# Reading a minibinder interface on GH26238p2

The target is GH26238p2 from Spirurina, possibly a single domain of it: MSTKEVLVNGDKVMFHHEFSYGTSAVRGTKRLTSSTVAYWEIHVTNSYLFGTSIMFGVGNAHAQCSWTHRFDNMLGCDKNSYGLSYFGDIFHNGININFCEPFTTASVVALLFNGPDATLSYFVDGIPLGVAFSNIDLSTTLYPMISRAGEFCSMATDKVGHRRTCD

The starting minibinder has 87 residues: GVKFDWGGNKEAEVLEETDEFIFVRDRQEVNKIDDESQREEAKELMKTKVEAQLEGQGVDFEDIDVDLEKDGKYVIFYIRIKLKKKQ

Predicted starting complex, target first:
Amino acid sequence: MSTKEVLVNGDKVMFHHEFSYGTSAVRGTKRLTSSTVAYWEIHVTNSYLFGTSIMFGVGNAHAQCSWTHRFDNMLGCDKNSYGLSYFGDIFHNGININFCEPFTTASVVALLFNGPDATLSYFVDGIPLGVAFSNIDLSTTLYPMISRAGEFCSMATDKVGHRRTCD
Amino acid sequence: GVKFDWGGNKEAEVLEETDEFIFVRDRQEVNKIDDESQREEAKELMKTKVEAQLEGQGVDFEDIDVDLEKDGKYVIFYIRIKLKKKQ
């Protein structure tokens, strides 16, 4: 059965950043296995995406979720995760290619995980971007993930930009 | 001809297209490729992207071969698409 998980609408996503703190990621609770077909949306609560890095993807329980003093693309930095940055590059195993146009003004980023096909596809504001990853390693369970790097105070939830953790 | 969505990379170009094949060169900046595993990852990512583009445009293909060479901080992808003959 396909399920939809709205990470922003169901749980507030909070990125605690001070200058020079680094990169943080949040892992969702939906289990993504070889039998799962899942679609979920991340709703951007500000009118634009900005900063050193903002990524959307999936990762296993070993995926890194915190880098101190490192501001970079975290999802896909190794074999434990897969990610798309808002600059339009996709990442896995430390390698990237350009996948799509940058989408700094997006309101909704959506993902479609197809476990039987071992693929992950992306949509921006309802426009399909196509299959980004195939032959996904499903030897371990994957989870939805979002990452952010830099000193910016808001992304992906209502009122994130009003959070005191960014001040 | 076949349209590819190369994002912001303006160096991608179709070098040759016939009824039998399409040959594409795509130069883009990538992370350092240090070993064979990473080299194969880059080829796989590009192959997946090209497959999605062809399928989205209804192009029947038999095979996609991706090779690459380094050019400083850039990588030049050479993409050879073998087209199916129409019945």

The site centres on the target strand running from I95 to N98, with V131 and F133 nearby. The binder meets it with helix 1, strands 2 and 4, and the loop before the helix.

All structures and binding effects described here are computed, not measured. Each variant adds substitutions to the parent, meaning the best binder so far.

## Helix 1 and its neighbours

What do W6F and L45D do to the starting design?

Predicted affinity is far lower, and no reliable complex emerges. In the parent, loop residue W6 only grazes target N98, while L45 in helix 1 rests against target I95, I97 and F133. Burying a charge in that hydrophobic patch is probably costly, though W6F may contribute.

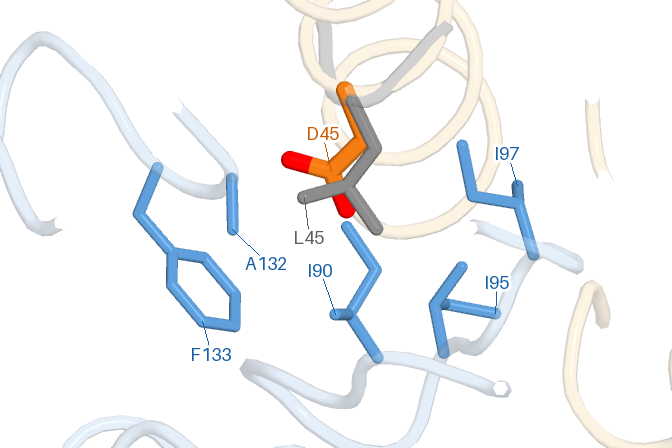
L45D is overlaid on the parent's pose near target I95, I97 and F133, with the old side chain gray, the new orange and target residues blue. Here and below, any dashes link polar atoms that lie close in one sampled model; some don't hold up in repeat predictions, and the text doesn't count them.

How does E29K fare with Q38V?

The variant greatly underperforms in silico, leaving its placement uncertain. Binder E29, on strand 2, hardly meets target N96, whereas Q38 lies against target I95. Valine is shorter than glutamine and less suited to a helix, which may matter here.

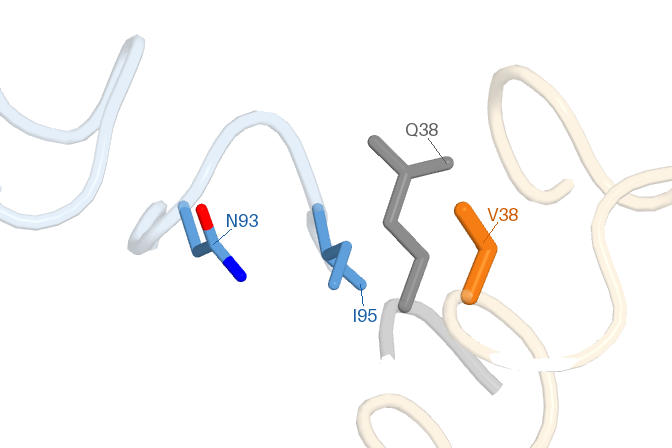
Q38V is shown beside target N93 and I95.

What follows from N31Q and T48R?

Predicted binding is much weaker, with no dependable pose. Binder loop residue N31 hydrogen-bonds to target N96 and the G94 backbone. In the helix, T48 contacts target V131 and F133 and hydrogen-bonds to S134. Longer side chains may fit neither arrangement.

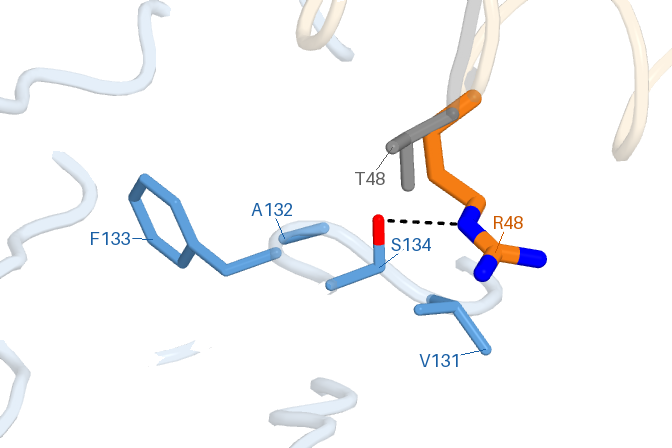
T48R appears with target V131, A132, F133 and S134.

What happens with two methionines, Q38M and F77M?

The predicted effect is strongly negative, and the binding mode is unresolved. The parent's Q38 touches target I95, and F77 on strand 4 touches target I97. Methionine is hydrophobic too, but may not replace the polar amide of one or the rigid ring of the other.

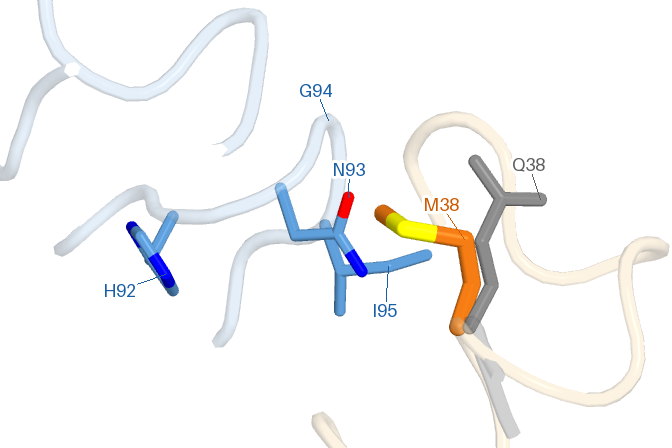
Q38M is overlaid on the parent's pose near target H92, N93 and I95.

How do Q38K and E41R affect the design?

Predicted affinity is much lower, without a trustworthy pose. Both helix positions originally contact target I95, and E41 also meets target H92 and N93. Two long, positive side chains a turn apart could crowd this surface or repel each other.

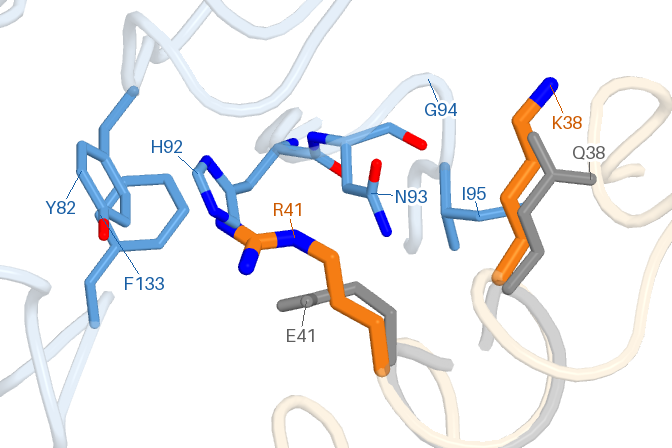
Q38K and E41R are overlaid on the parent's pose near target H92, N93 and I95.

What about E29Y with Q38H?

This variant underperforms by a wide margin in silico. Binder Y29 still brushes target N96, and H38 still meets target I95. Elsewhere, binder V30 loses its contact with target N96, and S37 its hydrogen bond to target N93. Keeping local contacts may not suffice when neighbouring ones are disturbed.

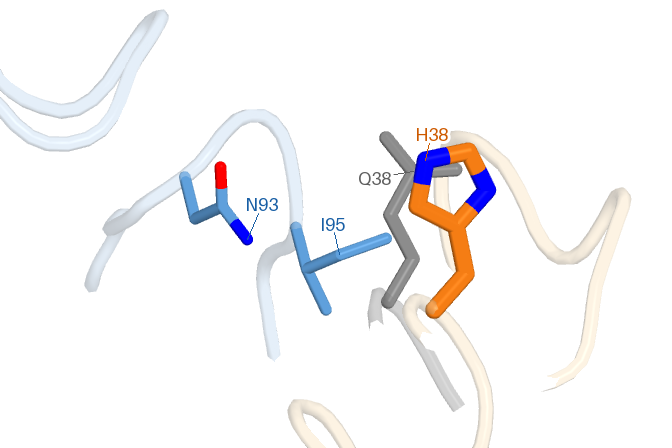
Q38H is shown with target N93 and I95.

## The loops and the helix flanks

What results from V30A and A52K?

Predicted binding is far weaker, and no clear pose remains. The parent's loop residue V30 sits against target N96, while helix residue A52 just reaches target V131. Trimming the first could remove useful packing, and enlarging the second could press a charge against a hydrophobic residue.

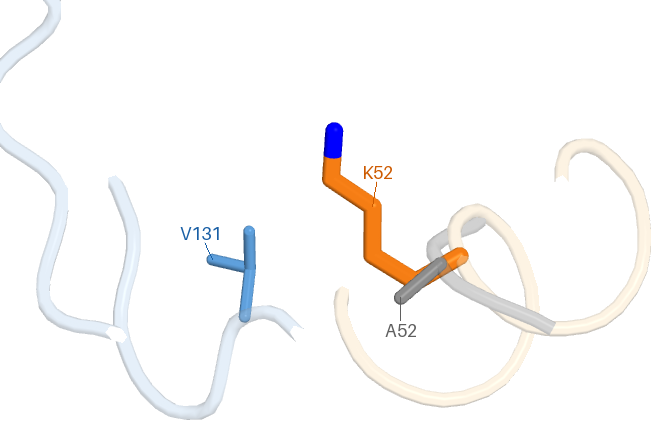
A52K appears beside target V131.

How does the parent respond to N9G and R39A?

Predicted affinity is lower. Binder loop residue N9 has a marginal contact with target N98 that glycine lacks, and helix position 39 has no persistent contact either way. Binder K49 also loses its packing against target F99. The cause may be indirect, perhaps a more flexible loop.

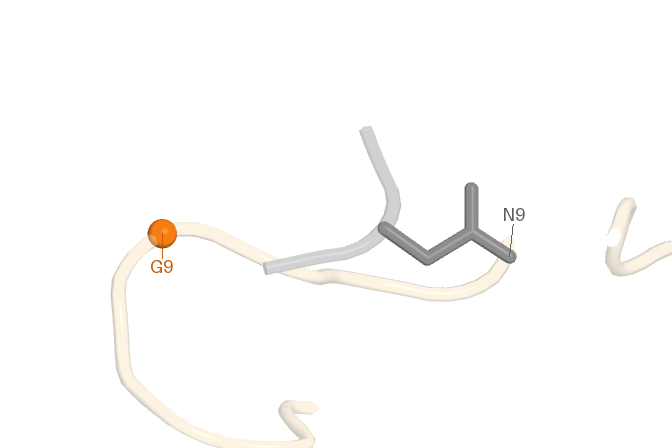
N9G is shown with the parent overlaid on the variant's pose and no target residue close enough to draw.

What does pairing N31L with E41R do?

The predicted effect is sharply negative, with no credible docking. Leucine cannot make the side-chain hydrogen bonds that N31 offers target G94 and N96. Arginine may again be too bulky beside target H92, N93 and I95, but neither substitution is tested alone.

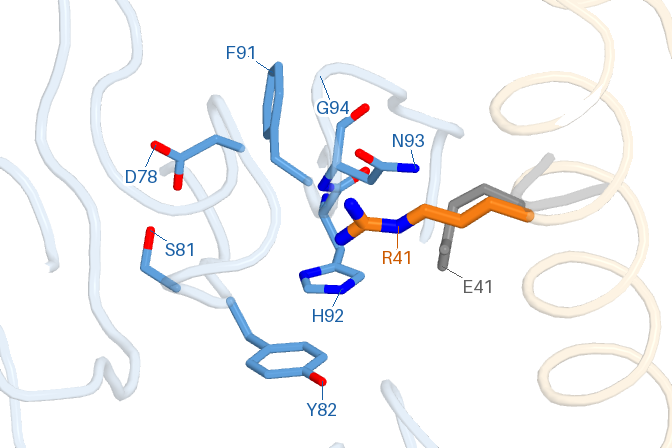
E41R is overlaid on the parent's pose near target Y82, H92 and N93.

How do N9K and L45E perform together?

They greatly underperform in silico, and the complex is poorly defined. Binder N9 only skims target N98, whereas L45 covers target I95, I97 and F133. As with L45D, an acid on this nonpolar patch is the likelier culprit.

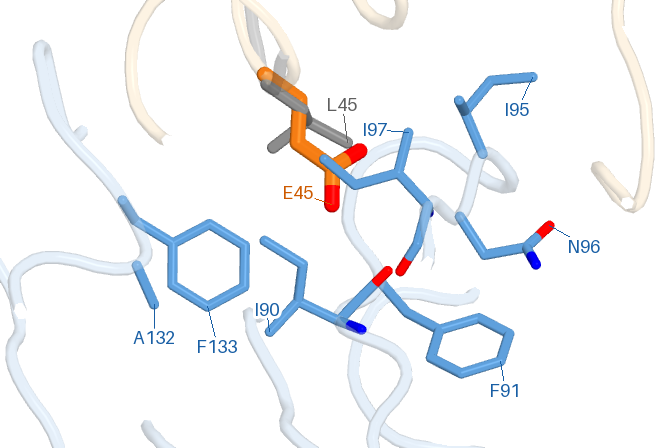
L45E is overlaid on the parent's pose near target I90, I95, I97 and F133.

What is the effect of V30A with Q38I?

Predicted affinity is far lower, with no settled pose. Alanine offers target N96 less surface than V30 does. Isoleucine might seem suited to target I95, yet its branched shape may fit differently from Q38. The two effects cannot be separated.

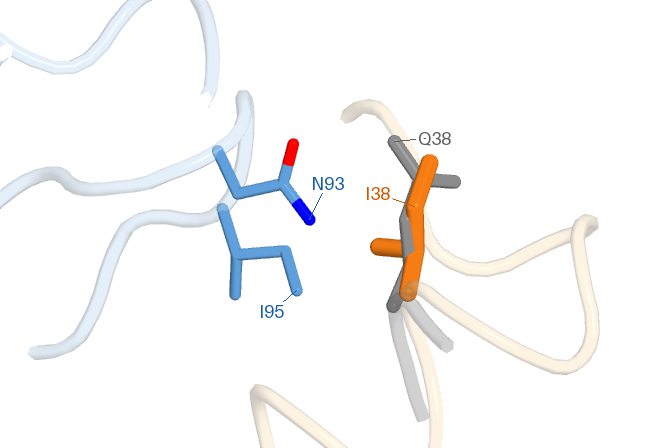
Q38I is shown near target N93 and I95.

## Around target N93, N98 and S134

What comes of G7R and Q28I?

Predicted binding is much weaker, and the binder cannot be placed reliably. Its loop residue G7 lightly touches target N98, C100 and E101. Q28, on strand 2, contacts target I97 and N98 and hydrogen-bonds to the N98 backbone. Isoleucine's side chain cannot form that bond, and the loop may need glycine's flexibility.

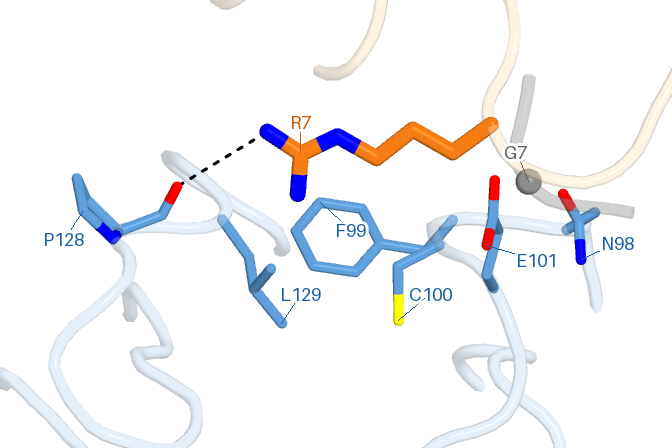
G7R appears with target N98, F99, C100 and E101.

How does E41T fare with E55K?

Predicted affinity is higher, and this variant becomes the parent. T41 keeps the glutamate's contacts with target H92, N93 and I95 and adds a hydrogen bond to N93. Helix position 55 has no lasting contact before or after.

Elsewhere, the binder's G8 backbone gains a hydrogen bond to target E101, S37 gains one to target K79, and K10 meets target N98. Binder V30 and K49 lose their packing against target N96 and F99, respectively. A compact hydroxyl side chain plausibly suits position 41, though E55K may share the credit.

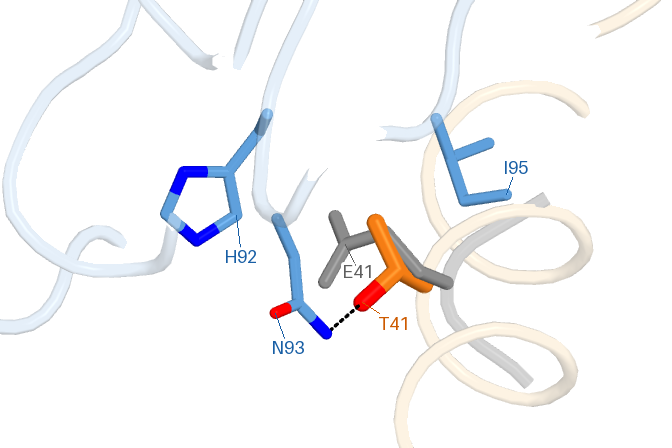
E41T is shown beside target H92, N93 and I95.

What do G8R and D60P do to this parent?

The variant outperforms it in silico, so both loop substitutions carry forward. G8's backbone bond to target E101 gives way to a broader network: R8 forms a salt bridge with target D89, hydrogen-bonds to the target F87 backbone, and lies against target N98 and P102. Its own backbone also bonds to N98.

Binder K10 trades target N98 for a salt bridge with E101, V30 regains target N96, and L45 reaches target I90. Position 60 has no stable contact in either form. Arginine's reach and charge are the likelier explanation, although proline could help by stiffening its loop.

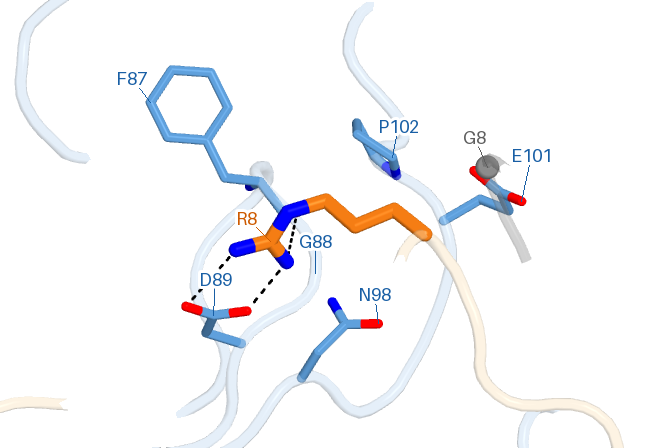
G8R appears with target F87, D89, N98 and P102.

What happens with D34I and E44Q?

Predicted binding is essentially unchanged, and the parent stays. Unlike D34, loop residue I34 contacts target I95. Binder V30 also gains contact with I95 while L45 loses it, so packing may simply be redistributed. In the helix, Q44 preserves E44's hydrogen bonds to target S134 and N135, suggesting that they need no charge.

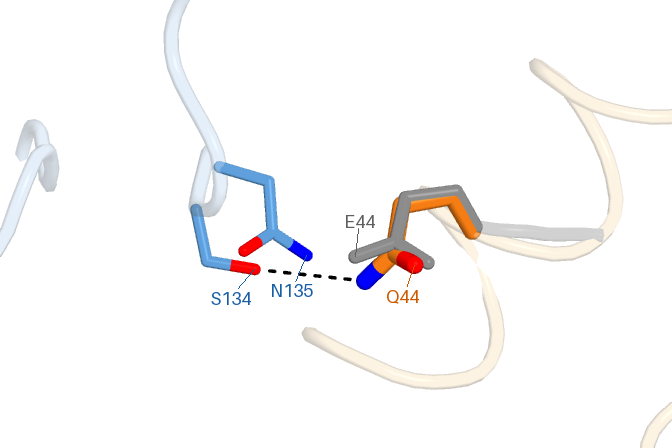
E44Q is shown with target S134 and N135.

## The whole interface

The best design overall carries G8R, E41T, E55K and D60P and has a confidently modelled interface: GVKFDWGRNKEAEVLEETDEFIFVRDRQEVNKIDDESQRETAKELMKTKVEAQLKGQGVPFEDIDVDLEKDGKYVIFYIRIKLKKKQ

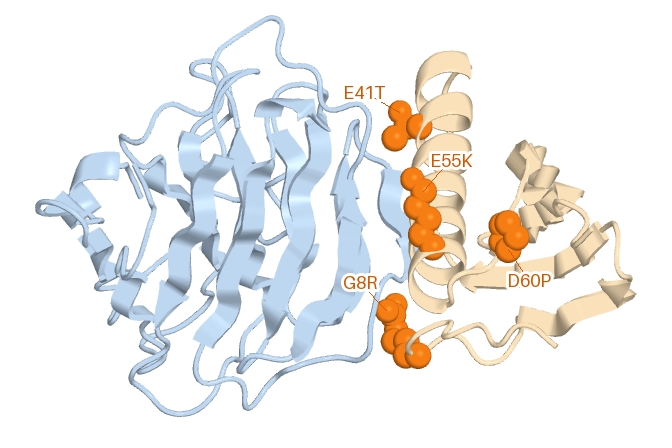
The final complex shows the target in pale blue and the binder in pale orange, with side chains that differ from the start as orange spheres.

Because substitutions come in pairs, preferences at single positions remain inferences. The predictions favor a hydrophobic centre: binder L45 against target I90, I95, I97 and F133, supported by I33 on target I95 and by M46 and F77 on target I97.

Around it, they favor well-fitted polar groups. Binder Q28, N31, Q38 and K49 hydrogen-bond to the target backbone. Small hydroxyl side chains at 37 and 41 engage target N93, while T48 and either glutamate or glutamine at 44 engage target S134. At the rim, positive R8 and K10 pair with target D89 and E101.

The predictions argue against acids at binder position 45, long positive side chains at 7, 41, 48 or 52, trimming V30, and replacing Q28, N31 or Q38.